Biochemist: The target is the crossover junction endodeoxyribonuclease RuvC from Nitrospirota: MRILGIDPGSIKCGYGLIEATTPNPSLFYLSSGRIILSARKPLHIRLQELYTSLIDVISEYKPDEIVIEKIFFAKSVRVALSLGHTRGVVLLAASLTGIPIYEYSALEVKKAVVGYGRADKNQVQKLVKEILNIKHLLSSDSADAIALAICHANTKQIQHPSPIYRFTKQI

The starting binder is this nanobody, numbered sequentially: QVQLVESGGGLVQAGGSLRLSCAASGILSDFRSVAWYRQDPGKQRALVARISSGGVIIYDDSVKGRFTISRDNAKNTVHLQMNSLKPEDTAVYYCNARNRYTGQNYWGQGTQVTVSS

In silico complex, binder last:
């Protein structure tokens, strides 16, 4: 079971790929990185570039499931709208490739990786590397993406989460 | 009929640098992207870096901060600057290009990079 976490942004998008075995779950790091978009281009072009790059990542790694973070609206409407644009591109890419997509809050992700939801970003990165025995540096974006994938793998073992959107091709 | 020719591989001590080059027989703008992959013995090829015709870059985290991909449109080449090389970077490095219209992949013959401790 290959799980691809995606941490989208308007300029940088992190991704992280893990393998989760079944029925006795062990987690294995496969790959991670980030997509670096051109900050000088207008938003609609950056969104097109993000979509194309996500299709390339999906084609490269052939994930069985995709995981993203839920939007948190407590800070500002402008930030929430900006995140909504890039989140929509991820949803479109998953839909067009037929890959089920799941979402988790930042709190859920931190609890799954650290054990409590008030962990700082350095603690998340450190524990991601420890859980998966990663020996090289991670970007913060890719570490967050890997943490999403870990959260989903752990949640599946205890619960049966529903995807945000389910294409049933049986109809 | 697309040919990709890699150059710049070789033997280097740990901490050293190498610059790989990939020359394409076609115009770089005809490719959706050009990438460097590497293959460890007994393993599948793994993405190192990719650059699109629009300048979008992907790096694998294993090379974060050490490798830089770039394109030279005047010479119709793509480069991989590899700094702070580690023995773990020892592999055959392949240039890859993807056709903009068909999505077809083209591969070079590969160039050996060996990093001694």
């Amino acid at each position: 079971m290959r799980i691809l976490g995606i941490d989208p942004g308007s300029i940088k998008c992190g991704y992280g790929l893990i393998e989760a075995t079944t029925p006795n779950p062990s987690l294995f790091y496969l790959s991670s990185g980030r997509i670096i978009l051109s900050a000088r281009k207008p938003l609609h072009i950056r969104l097109q570039e993000l979509y194309t790059s996500l299709i390339d990542v999906i084609s490269e790694y052939k994930p069985d499931e995709i995981v993203i973070e839920k939007i948190f609206f407590a800070k500002s409407v402008r930030v929430a709208l900006s995140l909504g644009h890039t989140r929509g591109v991820v949803l479109l890419a998953a839909s067009l490739t037929g890959i089920p997509i799941y979402e988790y809050s930042a709190l859920e992700v931190k609890k799954a990786v650290v054990g409590y939801g008030r962990a700082d970003k350095n603690q998340v990165q450190k524990l991601v590397k420890e859980i998966l025995n990663i020996k090289h540096l991670l970007s913060s974006d890719s570490a967050d993406a890997i943490a999403l994938a870990i959260c989903h793998a752990n949640t599946k073992q205890i619960q049966h989460p529903s995807p945000i959107y389910r294409f049933t091709k049986q109809i | 009929q697309v040919q990709l020719v890699e150059s710049g591989g070789g033997l280097v001590q740990a901490g050293g640098s190498l610059r790989l080059s990939c020359a394409a027989s076609g115009i770089l703008s005809d490719f959706r992207s050009v990438a460097w992959y590497r293959q460890d013995p007994g393993k599948q090829r793994a993405l190192v870096a990719r650059i699109s015709s629009g300048g979008v870059i992907i790096y694998d985290d294993s090379v974060k901060g050490r490798f830089t991909i770039s394109r030279d449109n005047a010479k119709n080449t793509v480069h991989l600057q590899m700094n702070s090389l580690k023995p773990e970077d020892t592999a055959v490095y392949y240039c890859n290009a993807r056709n903009r219209y068909t999505g077809q992949n083209y591969w070079g013959q590969g160039t050996q990079v060996t990093v001694s401790s």

All structures and effects of sequence changes here are computed, not measured.

The first mutant combines G54L and V56I in the binder's CDR2. G54's backbone hydrogen-bonds to target K41, and V56 rests against target L37 and E49. Is it a predicted downgrade from the starting design, our incumbent?

Structural biologist: Yes, a large one, with no reliable binding arrangement emerging. Both substitutions add bulk and may crowd this site, but their effects can't be separated.

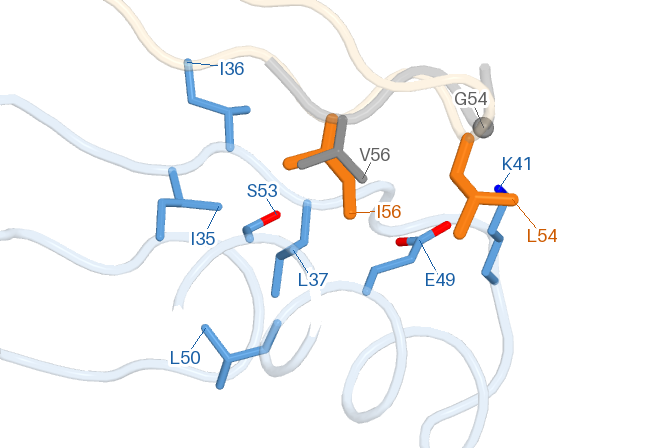
G54L and V56I laid onto the starting pose near target L37, K41 and E49, with old side chains gray, new ones orange and target residues blue. Each close-up shows one of several predicted models, with close polar atoms joined by dashes; some don't hold up in repeat predictions, and the text doesn't count them.

Biochemist: Next come R32L and I58F. In CDR1, R32 forms a salt bridge with target D56; in CDR2, I58 contacts target Y15 and I35. Should we expect worse binding?

Structural biologist: Yes, far worse, and the model cannot place the binder confidently. The phenylalanine may be too large for isoleucine's niche, though the charge at 32 disappears at the same time.

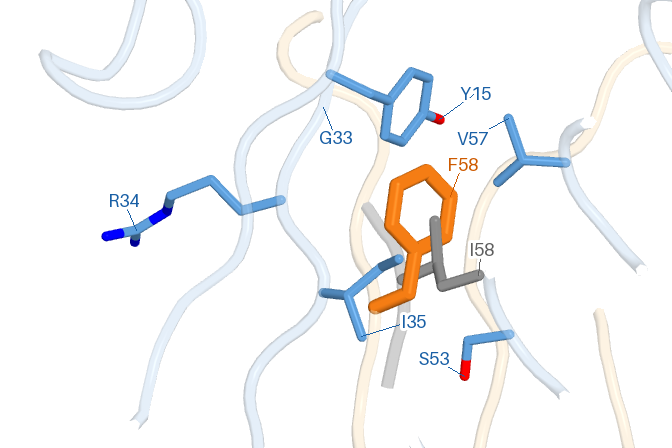
I58F beside target Y15, I35, S53 and V57.

Biochemist: R50N replaces the CDR2 arginine that pairs with target E60. Is predicted binding enhanced?

Structural biologist: No, it is greatly diminished, leaving no trustworthy pose to inspect. Short, neutral asparagine probably suits this acidic stretch of helix less well than a long, positive side chain.

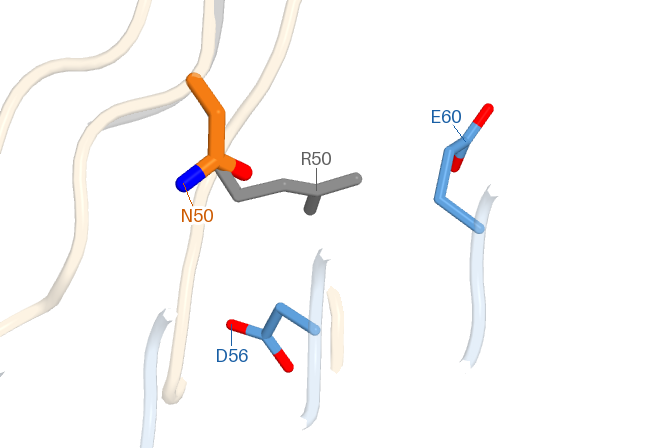
R50N laid onto the starting pose near target D56 and E60.

Biochemist: R32N changes only the arginine that bridges to target D56. Does it improve on the incumbent in the model?

Structural biologist: No, it's on par. N32 makes no lasting target contact, so that salt bridge appears dispensable. This casts suspicion on I58F in the earlier pair, without proving it responsible.

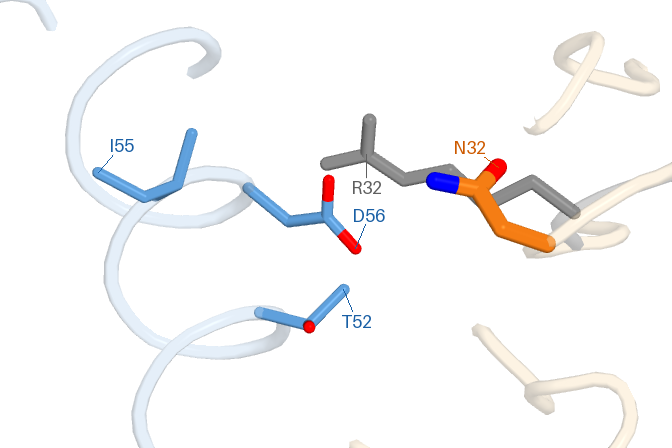
R32N near target T52, I55 and D56.

Biochemist: Y59F removes a hydroxyl in CDR2. Y59 makes a backbone-to-backbone hydrogen bond with target R34 and leans on target I36. Would the modelled grip strengthen?

Structural biologist: Yes, it strengthens, and this mutant becomes the incumbent. F59 keeps the backbone bond but loses the I36 contact, while binder G54 gains a backbone hydrogen bond to target S38. The loop may settle differently, but the contacts don't clearly explain the gain.

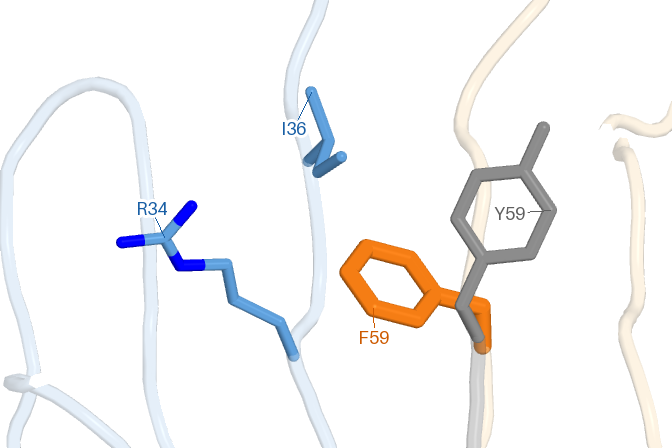
Y59F beside target R34 and I36.

Biochemist: In CDR2, I57 pairs its backbone with that of target I36. Would I57F disrupt predicted binding?

Structural biologist: No, it looks undisturbed. F57 retains that hydrogen bond, which needs no particular side chain, and its ring adds no contact.

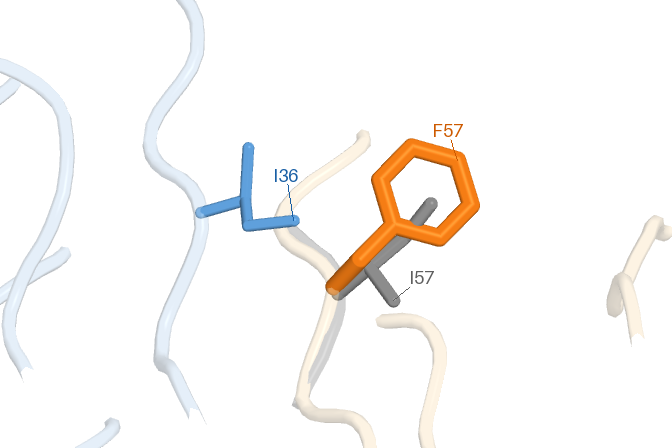
I57F next to target I36.

Biochemist: And I57Y, at that same backbone link to target I36: does it compute as a downgrade?

Structural biologist: No, essentially a lateral move. The link persists and the hydroxyl finds no target partner. Neither aromatic residue is carried forward.

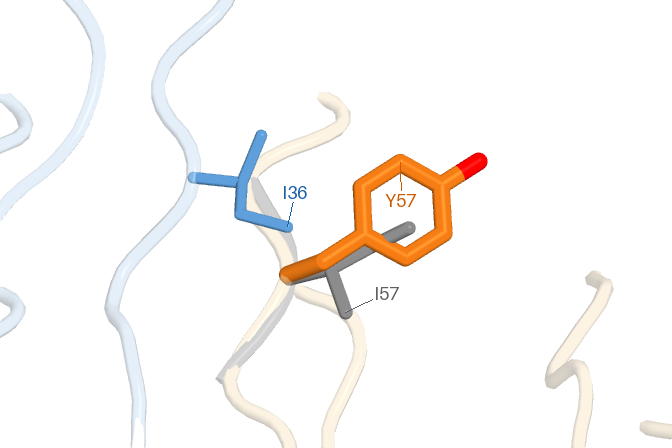
I57Y next to target I36.

Biochemist: Now take V56L with I58V. V56 sits against target L37 and E49, and I58 against target Y15, I35 and now S53. Should this bind worse than the incumbent?

Structural biologist: Yes, it is predicted to bind much worse. L56 trades L37 for I35 and S53 while keeping E49, and V58 loses S53. Binder G54 gives up its bonds to target S38 and K41, and both it and binder S52 bond to E49. Moving bulk from 58 to 56 seems to displace the loop, though neither substitution is isolated.

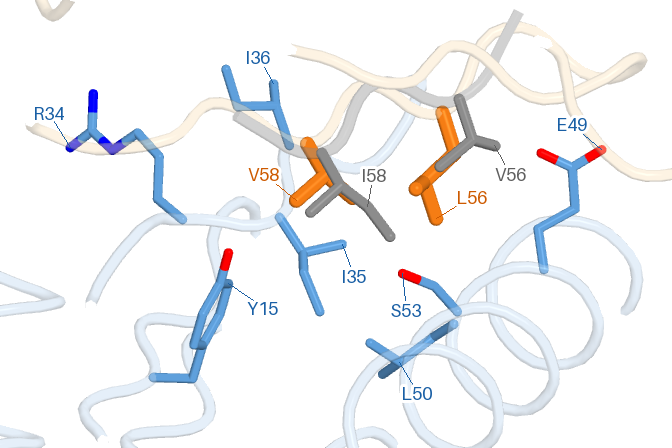
V56L and I58V among target Y15, I35, E49 and S53.

Biochemist: R32Q puts a neutral amide in place of the salt bridge to target D56. Does the model show enhanced binding?

Structural biologist: No, essentially unaltered. Q32 only grazes target T52 and D56, again suggesting that charge here matters little.

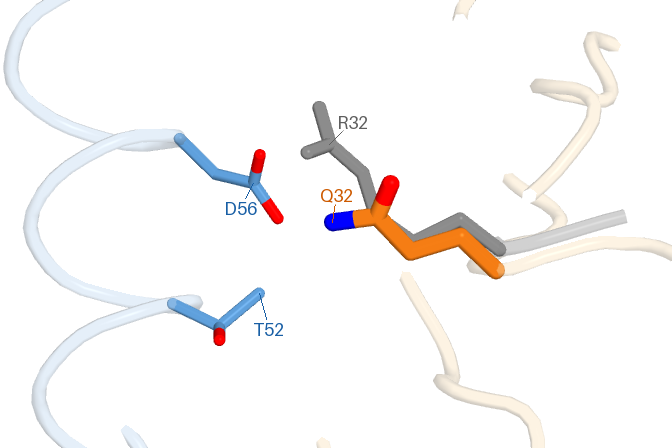
R32Q near target T52 and D56.

Biochemist: V56A comes with I57L. V56 touches target L37 and E49, and I57 holds the backbone bond to target I36. Is this a predicted improvement?

Structural biologist: Yes, and it is the new incumbent, with Y59F retained. A56 touches only E49, L57 keeps the backbone bond, and binder G54 loses its bond to target S38. A smaller residue at 56 may let the strands pair more comfortably, but leucine could also contribute.

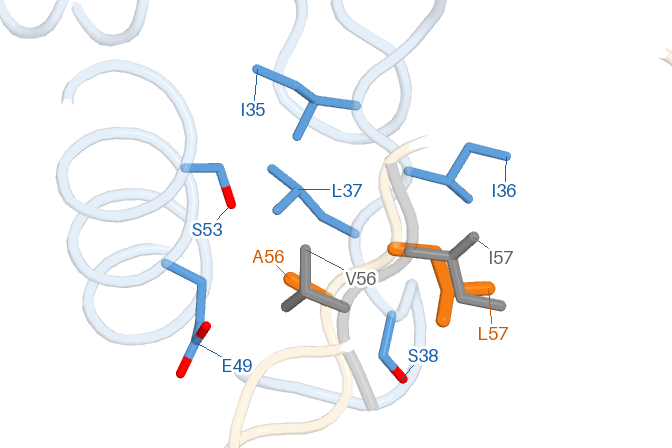
V56A and I57L near target I36, L37, S38 and E49.

Biochemist: Q104A and N105D alter two CDR3 residues with no stable target contact. Would the computed grip tighten?

Structural biologist: No, it stays roughly where it was, and neither replacement engages the target. Binder F59 loses a regained contact with target I36, and binder R50 loses its salt bridge to target E60. That bridge alone may therefore not explain the R50N result.

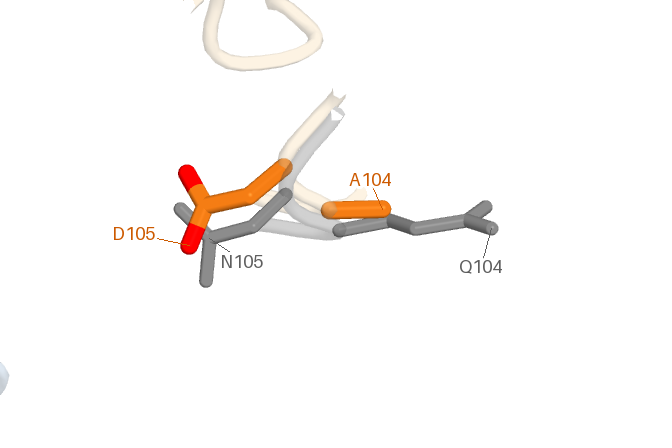
Q104A and N105D, with no target residue close enough to draw.

Biochemist: What about G54D with L57M? The old residues use their backbones to bond to target K41 and I36, respectively. Is binding expected to be disrupted?

Structural biologist: No, it appears intact, with both bonds preserved. M57 adds packing against I36, while the binder's D54 presses against target E49, putting like charges together. These effects may cancel, or both may be small. Evidently glycine isn't obligatory at 54.

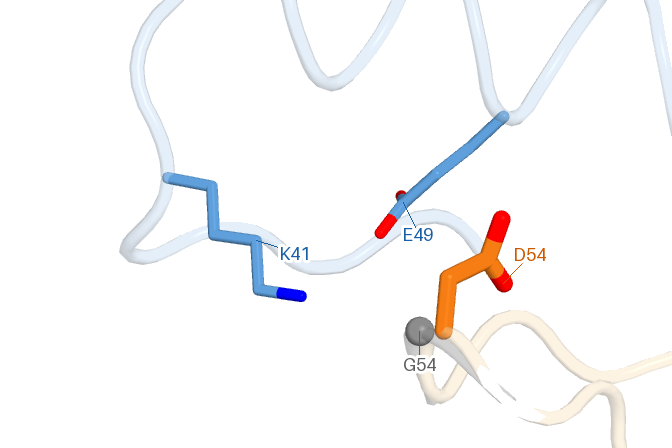
G54D near target K41 and E49.

Biochemist: F59Y restores the tyrosine, alongside R98K in CDR3. F59 has the backbone bond to target R34 and contacts I36; R98 forms a salt bridge with target D56. Is that a modelled downgrade?

Structural biologist: No, a sideways step. Y59 keeps both contacts, and K98 only brushes D56. Phenylalanine's earlier advantage may depend on its neighbors, although the second substitution clouds the comparison.

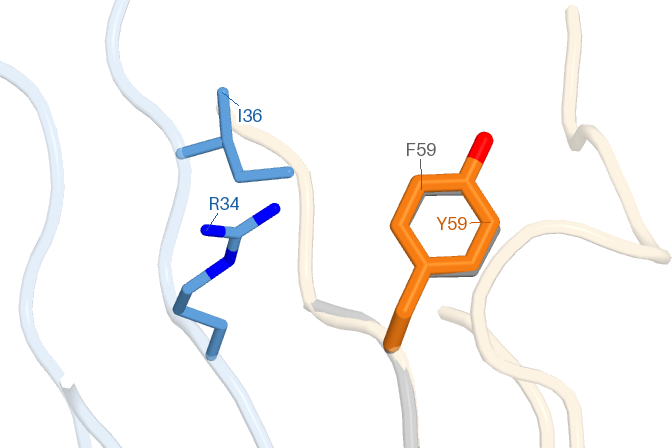
F59Y beside target R34 and I36.

Biochemist: Consider G55L with R98H. G55, in CDR2, scarcely reaches target K41, while R98 pairs with target D56. Should we expect weaker binding?

Structural biologist: No, about the same as the incumbent. L55 skims target I36 and K41, H98 has no persistent contact, and binder F59 slips off I36. Both substituted positions seem peripheral.

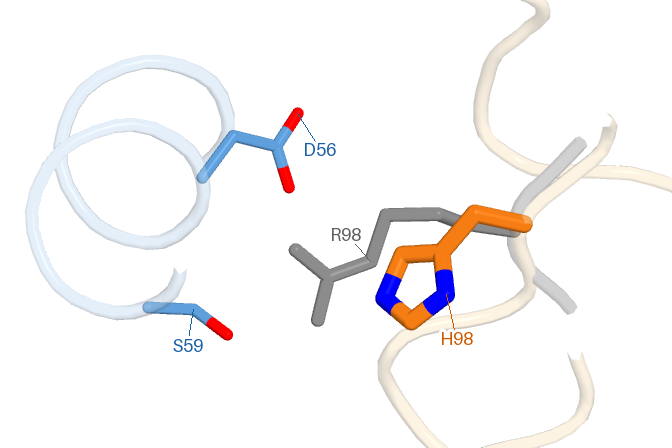
R98H near target D56 and S59.

Biochemist: S52Q lengthens a CDR2 residue that hydrogen-bonds to target E49 in the incumbent. Is predicted binding enhanced?

Structural biologist: No, practically unchanged. Glutamine reaches farther along the helix to bond with target S53 and D56, plausibly an even exchange of polar partners.

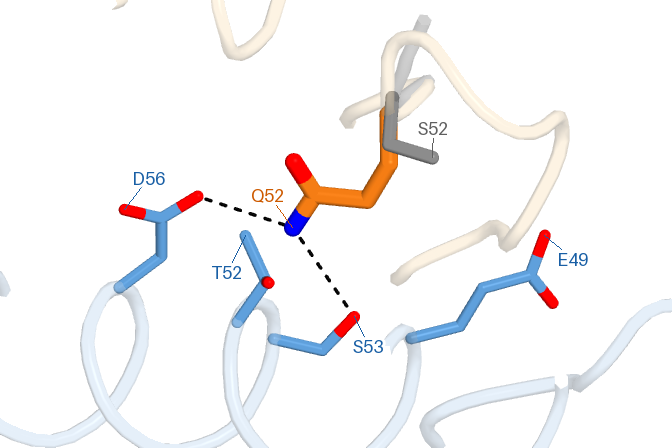
S52Q near target E49, S53 and D56.

Biochemist: R98K on its own changes the CDR3 partner of target D56. Does it beat the incumbent in the predictions?

Structural biologist: No, they're level. Lysine keeps the charge and here forms the salt bridge. Since the histidine mutant managed without it, that bridge probably contributes little.

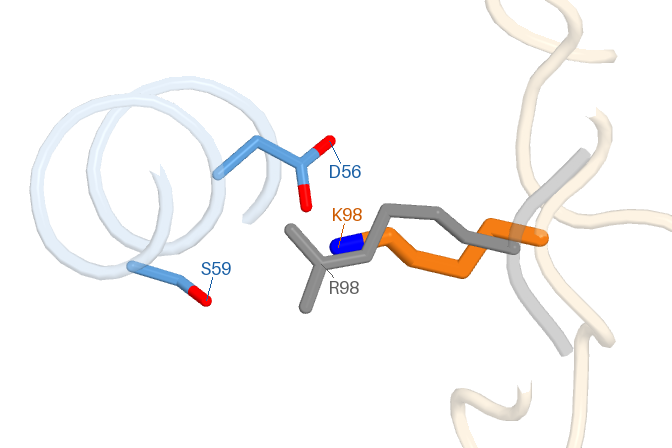
R98K near target D56 and S59.

Biochemist: R32Y swaps the CDR1 salt bridge to target D56 for an aromatic ring. Would the modelled hold strengthen?

Structural biologist: No, it stays about the same. Y32 finds no consistent partner. Binder L47 and I58 gain contacts with target E60 and V57, respectively, while the R50 bridge to E60 and F59's contact with I36 disappear. The interface seems to absorb these shifts.

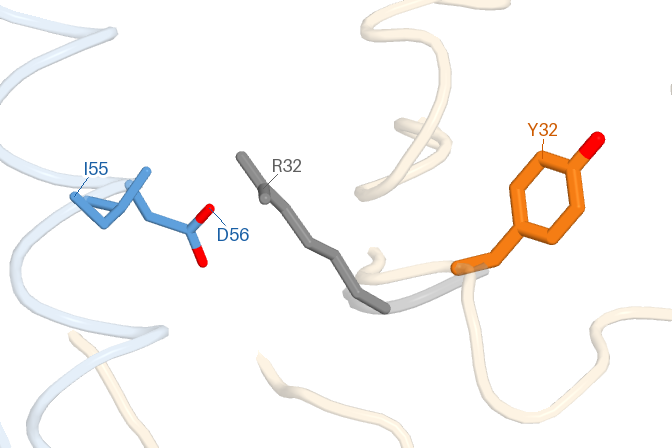
R32Y near target I55 and D56.

Biochemist: Which design comes out best overall?

Structural biologist: The one carrying V56A, I57L and Y59F. It has a confidently modelled interface and is predicted to bind far better than the start: QVQLVESGGGLVQAGGSLRLSCAASGILSDFRSVAWYRQDPGKQRALVARISSGGALIFDDSVKGRFTISRDNAKNTVHLQMNSLKPEDTAVYYCNARNRYTGQNYWGQGTQVTVSS

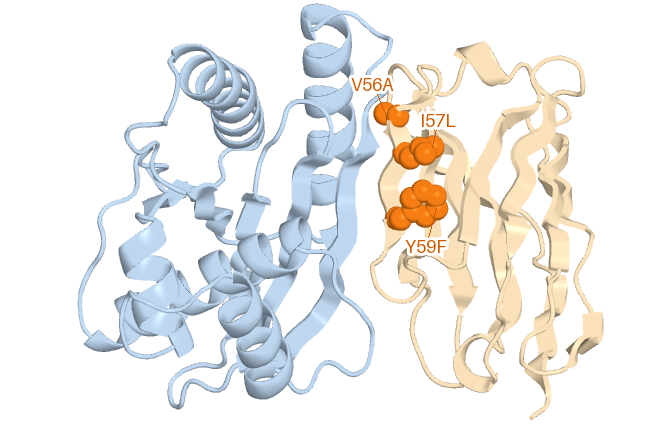
The final complex, with the target pale blue, the binder pale orange and side chains that differ from the start as orange spheres.

Biochemist: What does this target want from a binder?

Structural biologist: The predictions favor strand pairing, with the backbones of binder 57, 59 and 61 bonded to target I36, R34 and S32. Position 57 accepts varied large side chains, and 59 suits an aromatic, with phenylalanine preferred in one setting. They favor small alanine at 56, together with L57, and isoleucine at 58 against target Y15, I35 and S53.

They also favor keeping R50 facing the acidic helix at target D56 and E60, whereas the charges at binder 32 and 98 look optional. Framework Y37, D60, D61, S62 and K64 extend the interface, with Y37 bonding to target E60 and D61 to target S32 and S142, but none was varied.

The changes to avoid are R50N and, probably, enlarging 56 or resizing 58. Every mutant with those last changes fared far worse in the predictions, though each carried two substitutions.